User: The target is an archaeal tRNA (cytidine(34)-2'-O)-methyltransferase.

Target sequence: MHRNNHDTDAPDKHDLHIRIVLNEPLYEGNIGSTARVLKNFGFWDLVLVNPCPIGSEAWMMAQHARDLLNGARICETLSEAIAGSDLIIGTTGMRGETAGRHVRMPAHSPGKVREKLSGRAGTVSIIFGRENDGLTNEELKICDLLLSIPTSEEYAIMNLSHAVAVVLYELCDLEIGSVLLANRRDLDLLYDHIKTVLCDLDYPEHKRQKTVLMTRRILGRAELTAREVYTLRGILRLIDYHNR

Starting binder: GKTYEELFAEVAEANRELRALPPSASREERRAARARLNRKQDTALFAGDLRDGVRALFAHPEVKKAREEQRRRARR

Predicted structure:
């Protein structure tokens, strides 16, 4: 492979870029260890949303990955952290099944997510929640796909950095593909358009959010390309036309 | 060096120490115990090549049980 000196500064569209997002991590040691995990598997894109203060324990745990930790982006909001992502994956643990089930299911194993991403390209953000509470239902609603971490609430053996390690272990040898995932902007426009169509068709208001989320999860599991999104938007535009 | 089994036993010991802290324990005492647990967990994961550490984590009974439950839920 060669890199020429042409004027494009865009990231290589044919690479699968994994971004690890720690959302409000509570323990600085986990942040340091996560940087170490990323570097050991050859990943580099670490983003921290409103983290706990980062001090000497984080730097000690990062060891040879201190450059990665120092370069990590710190954001105030999850929206900032996931900007530019083509696919947004939320992580969840083994939680109770009764509350928020439609938000937290279906969730896929790391191996299954590996299968879904094989041969694909684009930026994929994988969001890890707080050590004690994980991601809230509201935070999970922005995710296209869910990944289940094999942990328990009596978590004696695995911490946040180990959850990251389990996921990156499955992803570190993925084949680089040529099929671009649809970008975030186009996906968000599609989901907003679906919401608008549901409103225009007088879809029951109490069901609208749940249906839009379900649609996001169905389409997220499809790992849509830009062309597929364009085609779906075309169908919706035809519906808009006939509803005039 | 230590085997993964010995390292995971040390993690379990550090976790018991954290759980044994009385309600009156200071914030600093809890932070120190948490930090010790984190260091033991980290030592276990990074004891050798990271791939071997993750494989050892997968072999641990707690993780095996969680993965089994995950597979069971996927079949529903």
């Amino acid at each position: 492979m060669h890199r020429n000196n042409h004027d494009t500064d865009a990231p290589d569209k044919h690479d699968l870029h994994i971004r690890i997002v720690l959302n409000e991590p509570l323990y600085e040691g986990n942040i340091g260890s996560t940087a170490r995990v990323l570097k050991n598997f050859g990943f580099w894109d670490l983003v921290l949303v409103n983290p706990c203060p980062i001090g000497s324990e984080a730097w000690m745990m990062a060891q040879h990955a201190r450059d990665l930790l120092n370069g990590a982006r710190i954001c105030e909001t999850l929206s900032e952290a996931i900007a530019g992502s083509d696919l947004i994956i939320g992580t969840t643990g083994m939680r109770g099944e009764t509350a928020g089930r439609h938000v937290r299911m279906p969730a896929h194993s790391p191996g299954k997510v590996r299968e879904k991403l094989s041969g694909r390209a684009g930026t994929v953000s994988i969001i890890f929640g707080r050590e004690n509470d994980g991601l809230t239902n509201e935070e999970l609603k922005i995710c296209d796909l869910l990944l289940s971490i094999p942990t328990s609430e009596e978590y004696a053996i695995m911490n946040l950095s180990h959850a990251v390690a389990v996921v990156l272990y499955e992803l570190c040898d993925l084949e680089i593909g040529s099929v671009l995932l649809a970008n975030r902007r186009d996906l968000d426009l599609l989901y907003d358009h679906i919401k608008t169509v549901l409103c225009d068709l007088d879809y029951p208001e109490h069901k609208r959010q749940k249906t839009v989320l379900m649609t996001r999860r169905i389409l997220g599991r499809a790992e849509l390309t830009a062309r597929e999104v364009y085609t779906l938007r075309g169908i919706l535009r035809l519906i808009d036309y006939h509803n005039r | 060096g230590k085997t993964y089994e010995e390292l995971f036993a040390e993690v379990a010991e550090a976790n018991r120490e954290l759980r044994a802290l009385p309600p009156s324990a200071s914030r600093e005492e809890r932070r120190a115990a948490r930090a010790r647990l984190n260091r033991k967990q980290d030592t276990a994961l990074f004891a050798g090549d990271l791939r071997d550490g993750v494989r050892a984590l997968f072999a641990h009974p707690e993780v095996k049980k969680a993965r089994e439950e995950q597979r069971r839920r996927a079949r529903r």

Model: All structures and binding effects here are computed predictions, not laboratory measurements.

User: The first candidate changes the binder's L to E at position 37, F to Q at 46, R to L at 51 and V to I at 54. On the target, L37 grazes A156, F46 meets R36 and V37, R51 contacts Y169 and D173, and V54 touches A165, V166 and Y169. Does affinity improve?

Model: No, predicted affinity drops sharply, with no reliable pose. Losing aromatic packing and the D173 salt bridge may both contribute.

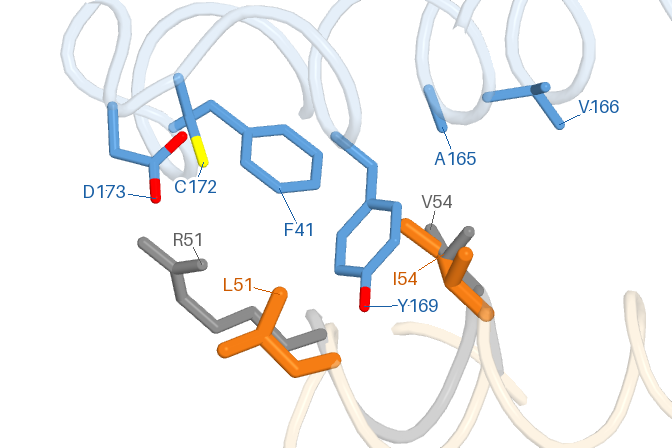
V to I at 54 and R to L at 51 near target Y169 and D173, with old side chains gray, new ones orange and target residues blue. Here and below, any dashes link polar atoms that lie close in one sampled model; the discussion ignores those that don't recur across predictions.

User: Binder R39 pairs with target E57 and touches M61, while L45 rests on target H162. Does R to V at position 39 with L to N at 45 lose affinity?

Model: Yes, much of the predicted affinity is lost, and placement becomes uncertain. Valine cannot form the salt bridge, and asparagine probably replaces leucine's nonpolar surface poorly.

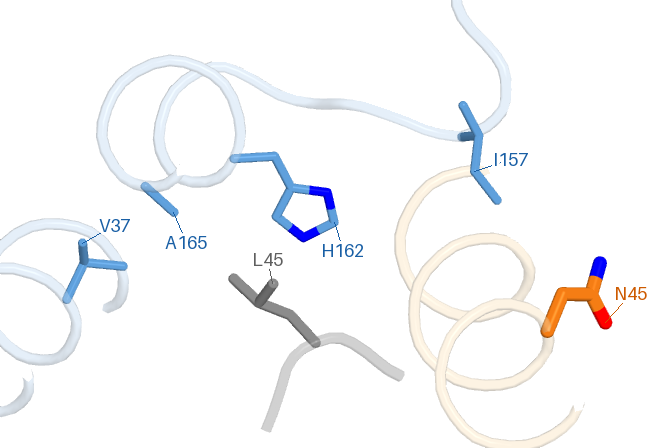
L to N at 45, overlaid on the earlier pose near target H162.

User: Binder A66 touches target P150. A to M at position 66: keep or toss?

Model: Either. Predicted binding is about level, so the baseline stays. Methionine also reaches target M94 and Y155, but contacts lost elsewhere may offset that.

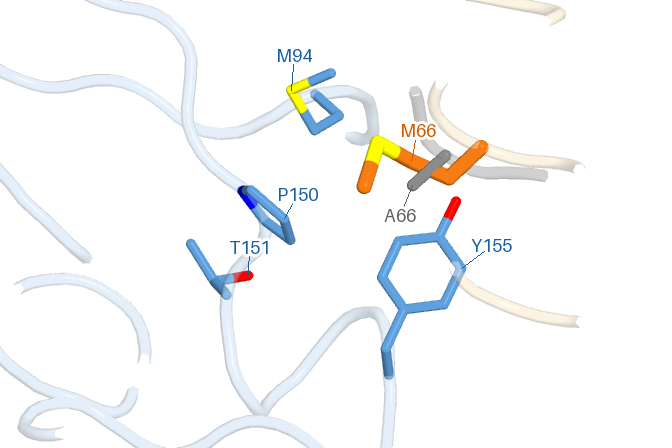
A to M at 66 beside target M94, P150 and Y155.

User: Next come R to M at position 51, F to H at 58, E to M at 69 and Q to T at 70. On the target, R51 contacts Y169 and D173, F58 meets V166 and Y169, E69 touches M94, and Q70 hydrogen-bonds to S148. Improvement or regression?

Model: A large predicted regression. M51 packs against target F41 and Y169 without the salt bridge, H58 retains only V166, M69 disengages, and T70 seems too short for S148. Any of these could matter.

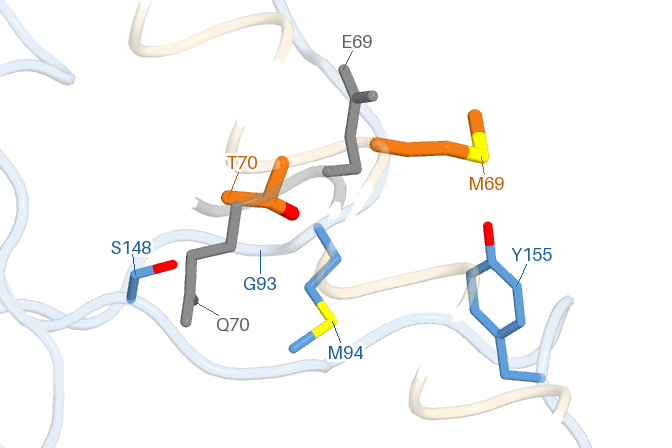
Q to T at 70 and E to M at 69 near target M94 and S148.

User: Does L to I at position 37, by target A156, with R to L at 51, by target Y169 and D173, reduce binding?

Model: Yes, predicted binding falls steeply, leaving no trustworthy pose. Removing R51's charge is again suspect, though it never changes alone.

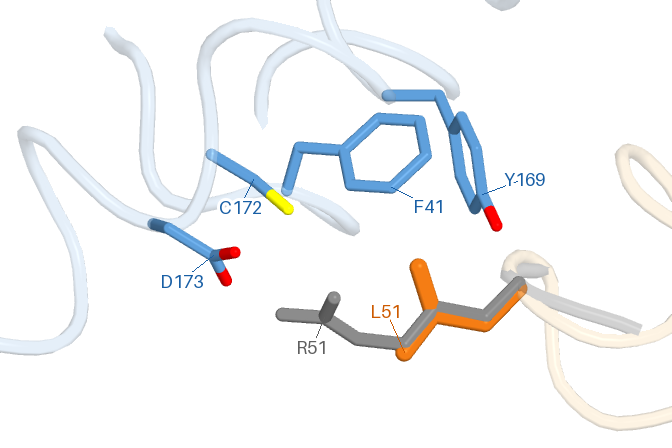
R to L at 51 near target Y169 and D173.

User: Binder F58 lies against target V166 and Y169. Describe how F to L at position 58 compares with the baseline.

Model: It is predicted to bind more tightly and becomes the baseline. Leucine keeps V166, and binder R19 gains a hydrogen bond to target E153's backbone. Perhaps the smaller hydrophobic side chain lets the helices settle.

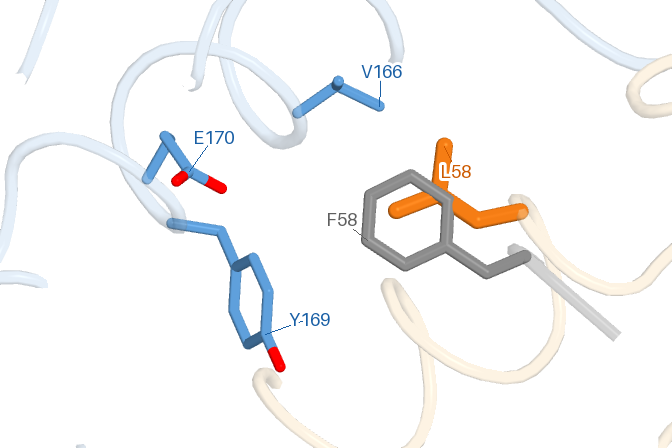
F to L at 58 beside target V166 and Y169.

User: Binder L37 only brushes target A156. Does L to F at position 37 improve affinity?

Model: No, predicted affinity drops heavily. The ring still only brushes A156, while binder V11, N15 and Q41 lose contacts with target A156 or I157. Its bulk may disturb that loop's fit in this design.

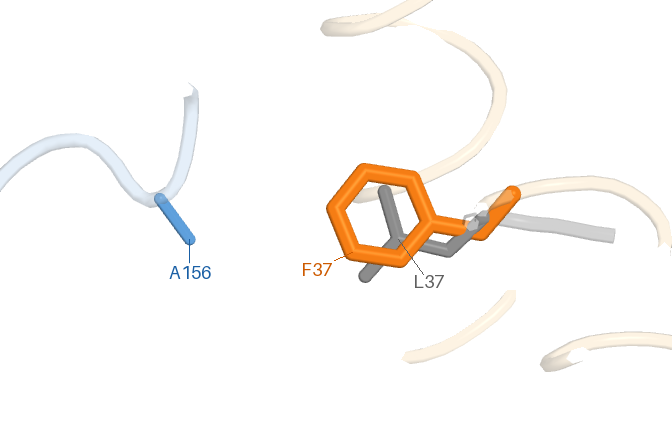
L to F at 37 near target A156.

User: Binder D42 bonds with target S33 and R36 and touches M61, while D49 has no stable partner. Does D to I at position 42 with D to K at 49 lose affinity?

Model: Yes, the predicted loss is large, with no dependable pose. Isoleucine cannot make those polar bonds, though the charge reversal could also hurt.

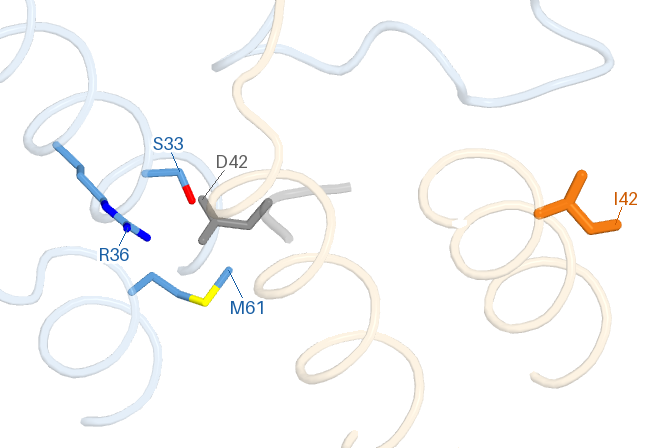
D to I at 42, overlaid on the earlier pose near target S33 and R36.

User: Consider V to H at position 11, R to M at 51, L to F at 58 and E to R at 62. The old residues touch target I157, Y169, V166 and Y155, respectively. Keep or toss?

Model: Toss; predicted binding worsens greatly, and the pose is unresolved. Undoing the favorable leucine may contribute, but the substitutions cannot be separated.

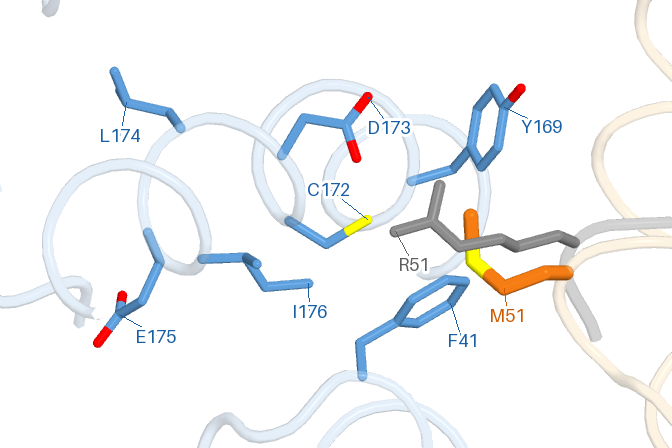
R to M at 51 near target F41 and Y169.

User: Now take R to F at position 34, Q to S at 41, D to H at 42 and A to E at 74. On the target, R34 touches Y27, Q41 contacts A156, N159 and H162, D42 contacts S33, R36 and M61, and A74 has no partner. Improvement or regression?

Model: A predicted improvement, and all four enter the baseline. On the target, F34 covers Y27, E131 and N132, S41 stays against N159 and H162, H42 hydrogen-bonds to S33 and R36, and E74 bonds to S109 and packs against K112. The wider footprint probably helps, but no single substitution can take credit.

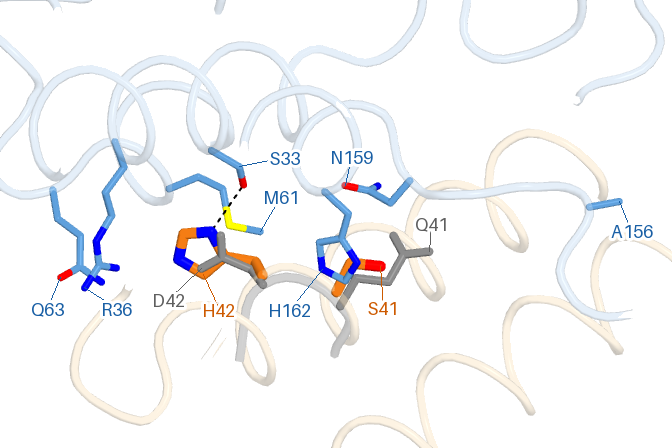
D to H at 42 and Q to S at 41 near target S33, R36 and H162.

User: On the target, V11 touches Y155, H42 bonds to S33 and R36, E62 to S152, and E74 to S109. Do V to S at position 11, H to Q at 42, E to L at 62 and E to S at 74 together reduce binding?

Model: No, predicted binding holds, and the baseline stays. Q42 preserves the hydrogen bonds, and L62's packing on target Y155 and I157 may compensate as S11 and S74 largely disengage.

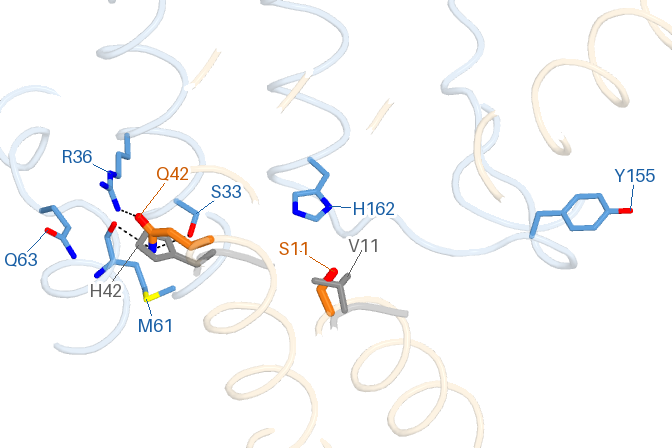
H to Q at 42 and V to S at 11 near target S33, R36 and H162.

User: Describe how H to L at position 42 with E to Q at 62 compares, given their bonds to target S33, R36 and S152.

Model: It is predicted to bind more weakly. L42 packs against target S33, R36 and M61 without hydrogen bonding, and Q62 moves to Y155. Since leucine was tolerated at 62 in the previous candidate, position 42 seems the likelier cause.

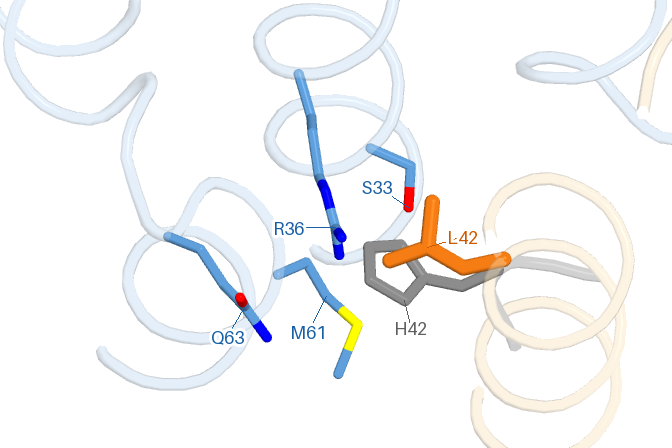
H to L at 42 beside target S33, R36 and M61.

User: Binder A12 grazes target Y155, and L37 grazes target I157. Does A to F at position 12 with L to F at 37 improve affinity?

Model: Yes, predicted affinity improves, making this the baseline. F12 meets target Y155, while F37 nestles against Y155, I157, M158 and N159. F37 alone hurt earlier, so its fit apparently depends on F12, the intervening substitutions, or both.

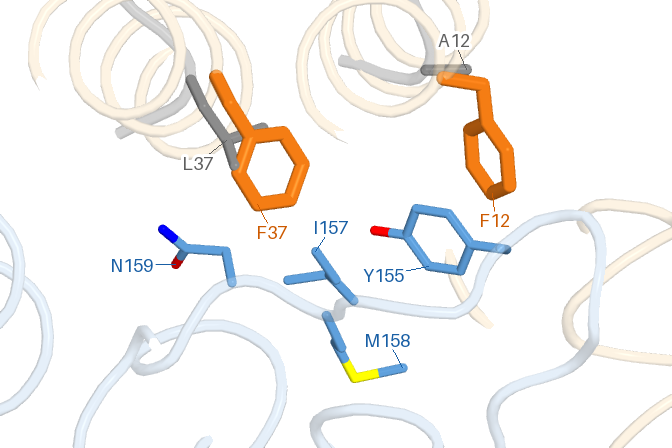
L to F at 37 and A to F at 12 near target Y155 and I157.

User: Binder F34 covers target Y27, E131 and N132, and L45 touches target H162. Does F to L at position 34 with L to N at 45 lose affinity?

Model: Yes, predicted affinity is lost. L34 reaches only Y27. N45 hydrogen-bonds to target S161 and H162, but that seemingly cannot repay the lost packing.

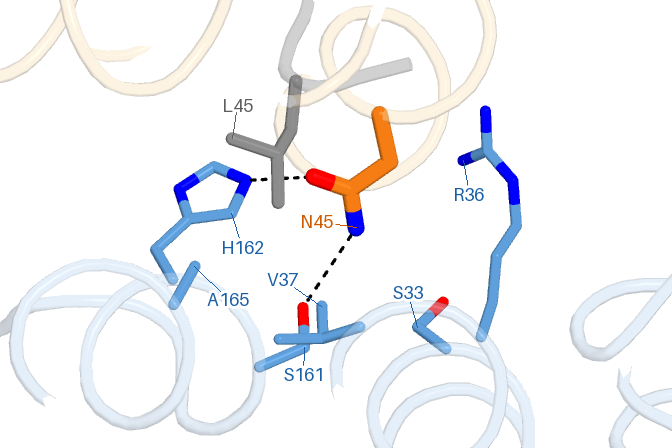
L to N at 45 near target S161 and H162.

User: Binder H42 now bonds to target N30 and S33 and touches G29 and M61. H to Q at position 42: keep or toss?

Model: Either. Predicted binding is essentially unaffected, so histidine stays. Glutamine bonds to target N30 and G29's backbone, suggesting that polar groups matter more than the ring.

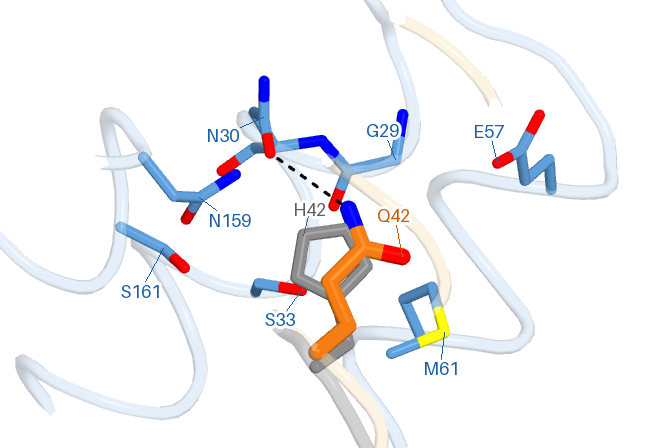
H to Q at 42 beside target G29, N30 and S33.

User: Next are N to M at position 15, F to M at 37, S to P at 41 and V to W at 54. On the target, N15 and F37 contact Y155 and I157, S41 meets N159 and H162, and V54 touches F41, A165 and Y169. Improvement or regression?

Model: A severe predicted regression, without a credible pose. Proline may break the binder's second helix, and tryptophan may overcrowd valine's site.

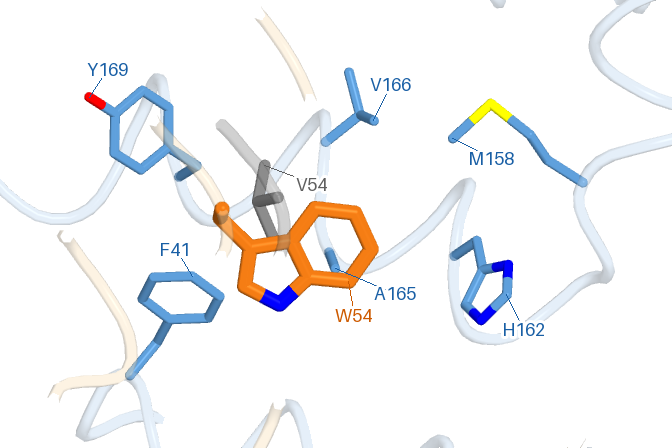
V to W at 54 near target F41, A165 and Y169.

User: On the target, F12 touches Y155, R19 bonds to E154's backbone, S41 meets N159 and H162, and L50 contacts V37, N40 and F41. Do F to N at position 12, R to K at 19, S to K at 41 and L to K at 50 reduce binding?

Model: Yes, predicted binding falls markedly. N12 and K19 lose their partners, K41 adds target I157, and K50 retains only N40, probably because its charge suits that hydrophobic patch poorly.

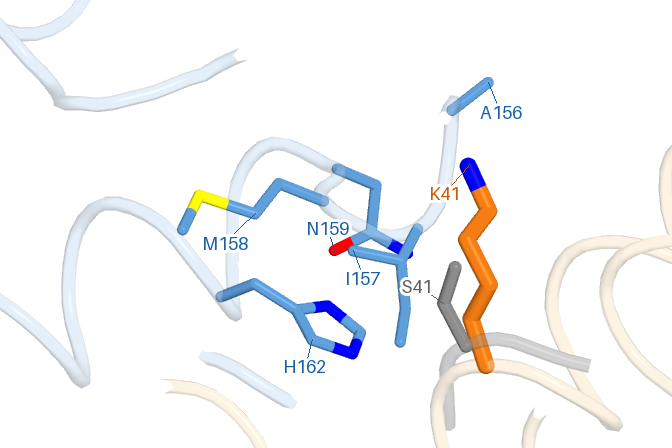
S to K at 41 near target I157, N159 and H162.

User: Which design is best overall?

Model: The baseline carrying F12, F34, F37, S41, H42, L58 and E74, predicted to bind far better than the start: GKTYEELFAEVFEANRELRALPPSASREERRAAFARFNRKSHTALFAGDLRDGVRALLAHPEVKKAREEQRRRERR

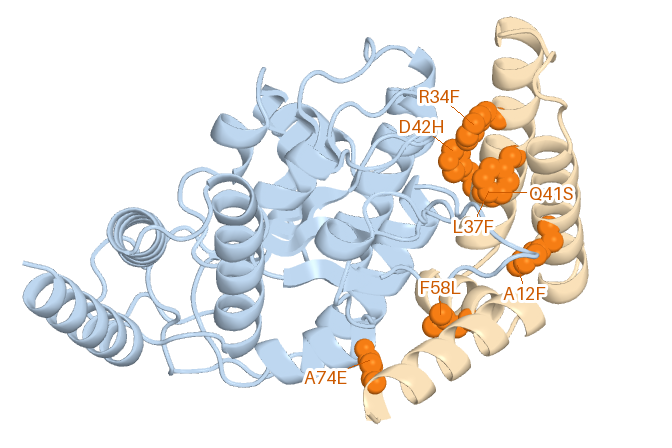
The final complex, with target pale blue, binder pale orange and substituted side chains as orange spheres.

User: What does this target want from a binder?

Model: The predictions favor hydrophobic binder residues L45, F46, L50, V54 and L58 against the target helices bearing V37, F41, H162, V166 and Y169, with leucine beating phenylalanine at 58. They favor aromatics at 12 and 37 together against the target's Y155 loop, and at 34 against Y27. Position 42 suits histidine or glutamine, hydrogen-bonding around target N30 and S33. Binder R51 and Q70 seem worth retaining for target Y169 and S148, while 66 and 74 appear more forgiving.

Avoid aliphatic residues at 42, asparagine at 45, lysine at 50, proline at 41 and tryptophan at 54, though each was tried only alongside other substitutions. Added bulk is favored only where the surrounding design accommodates it.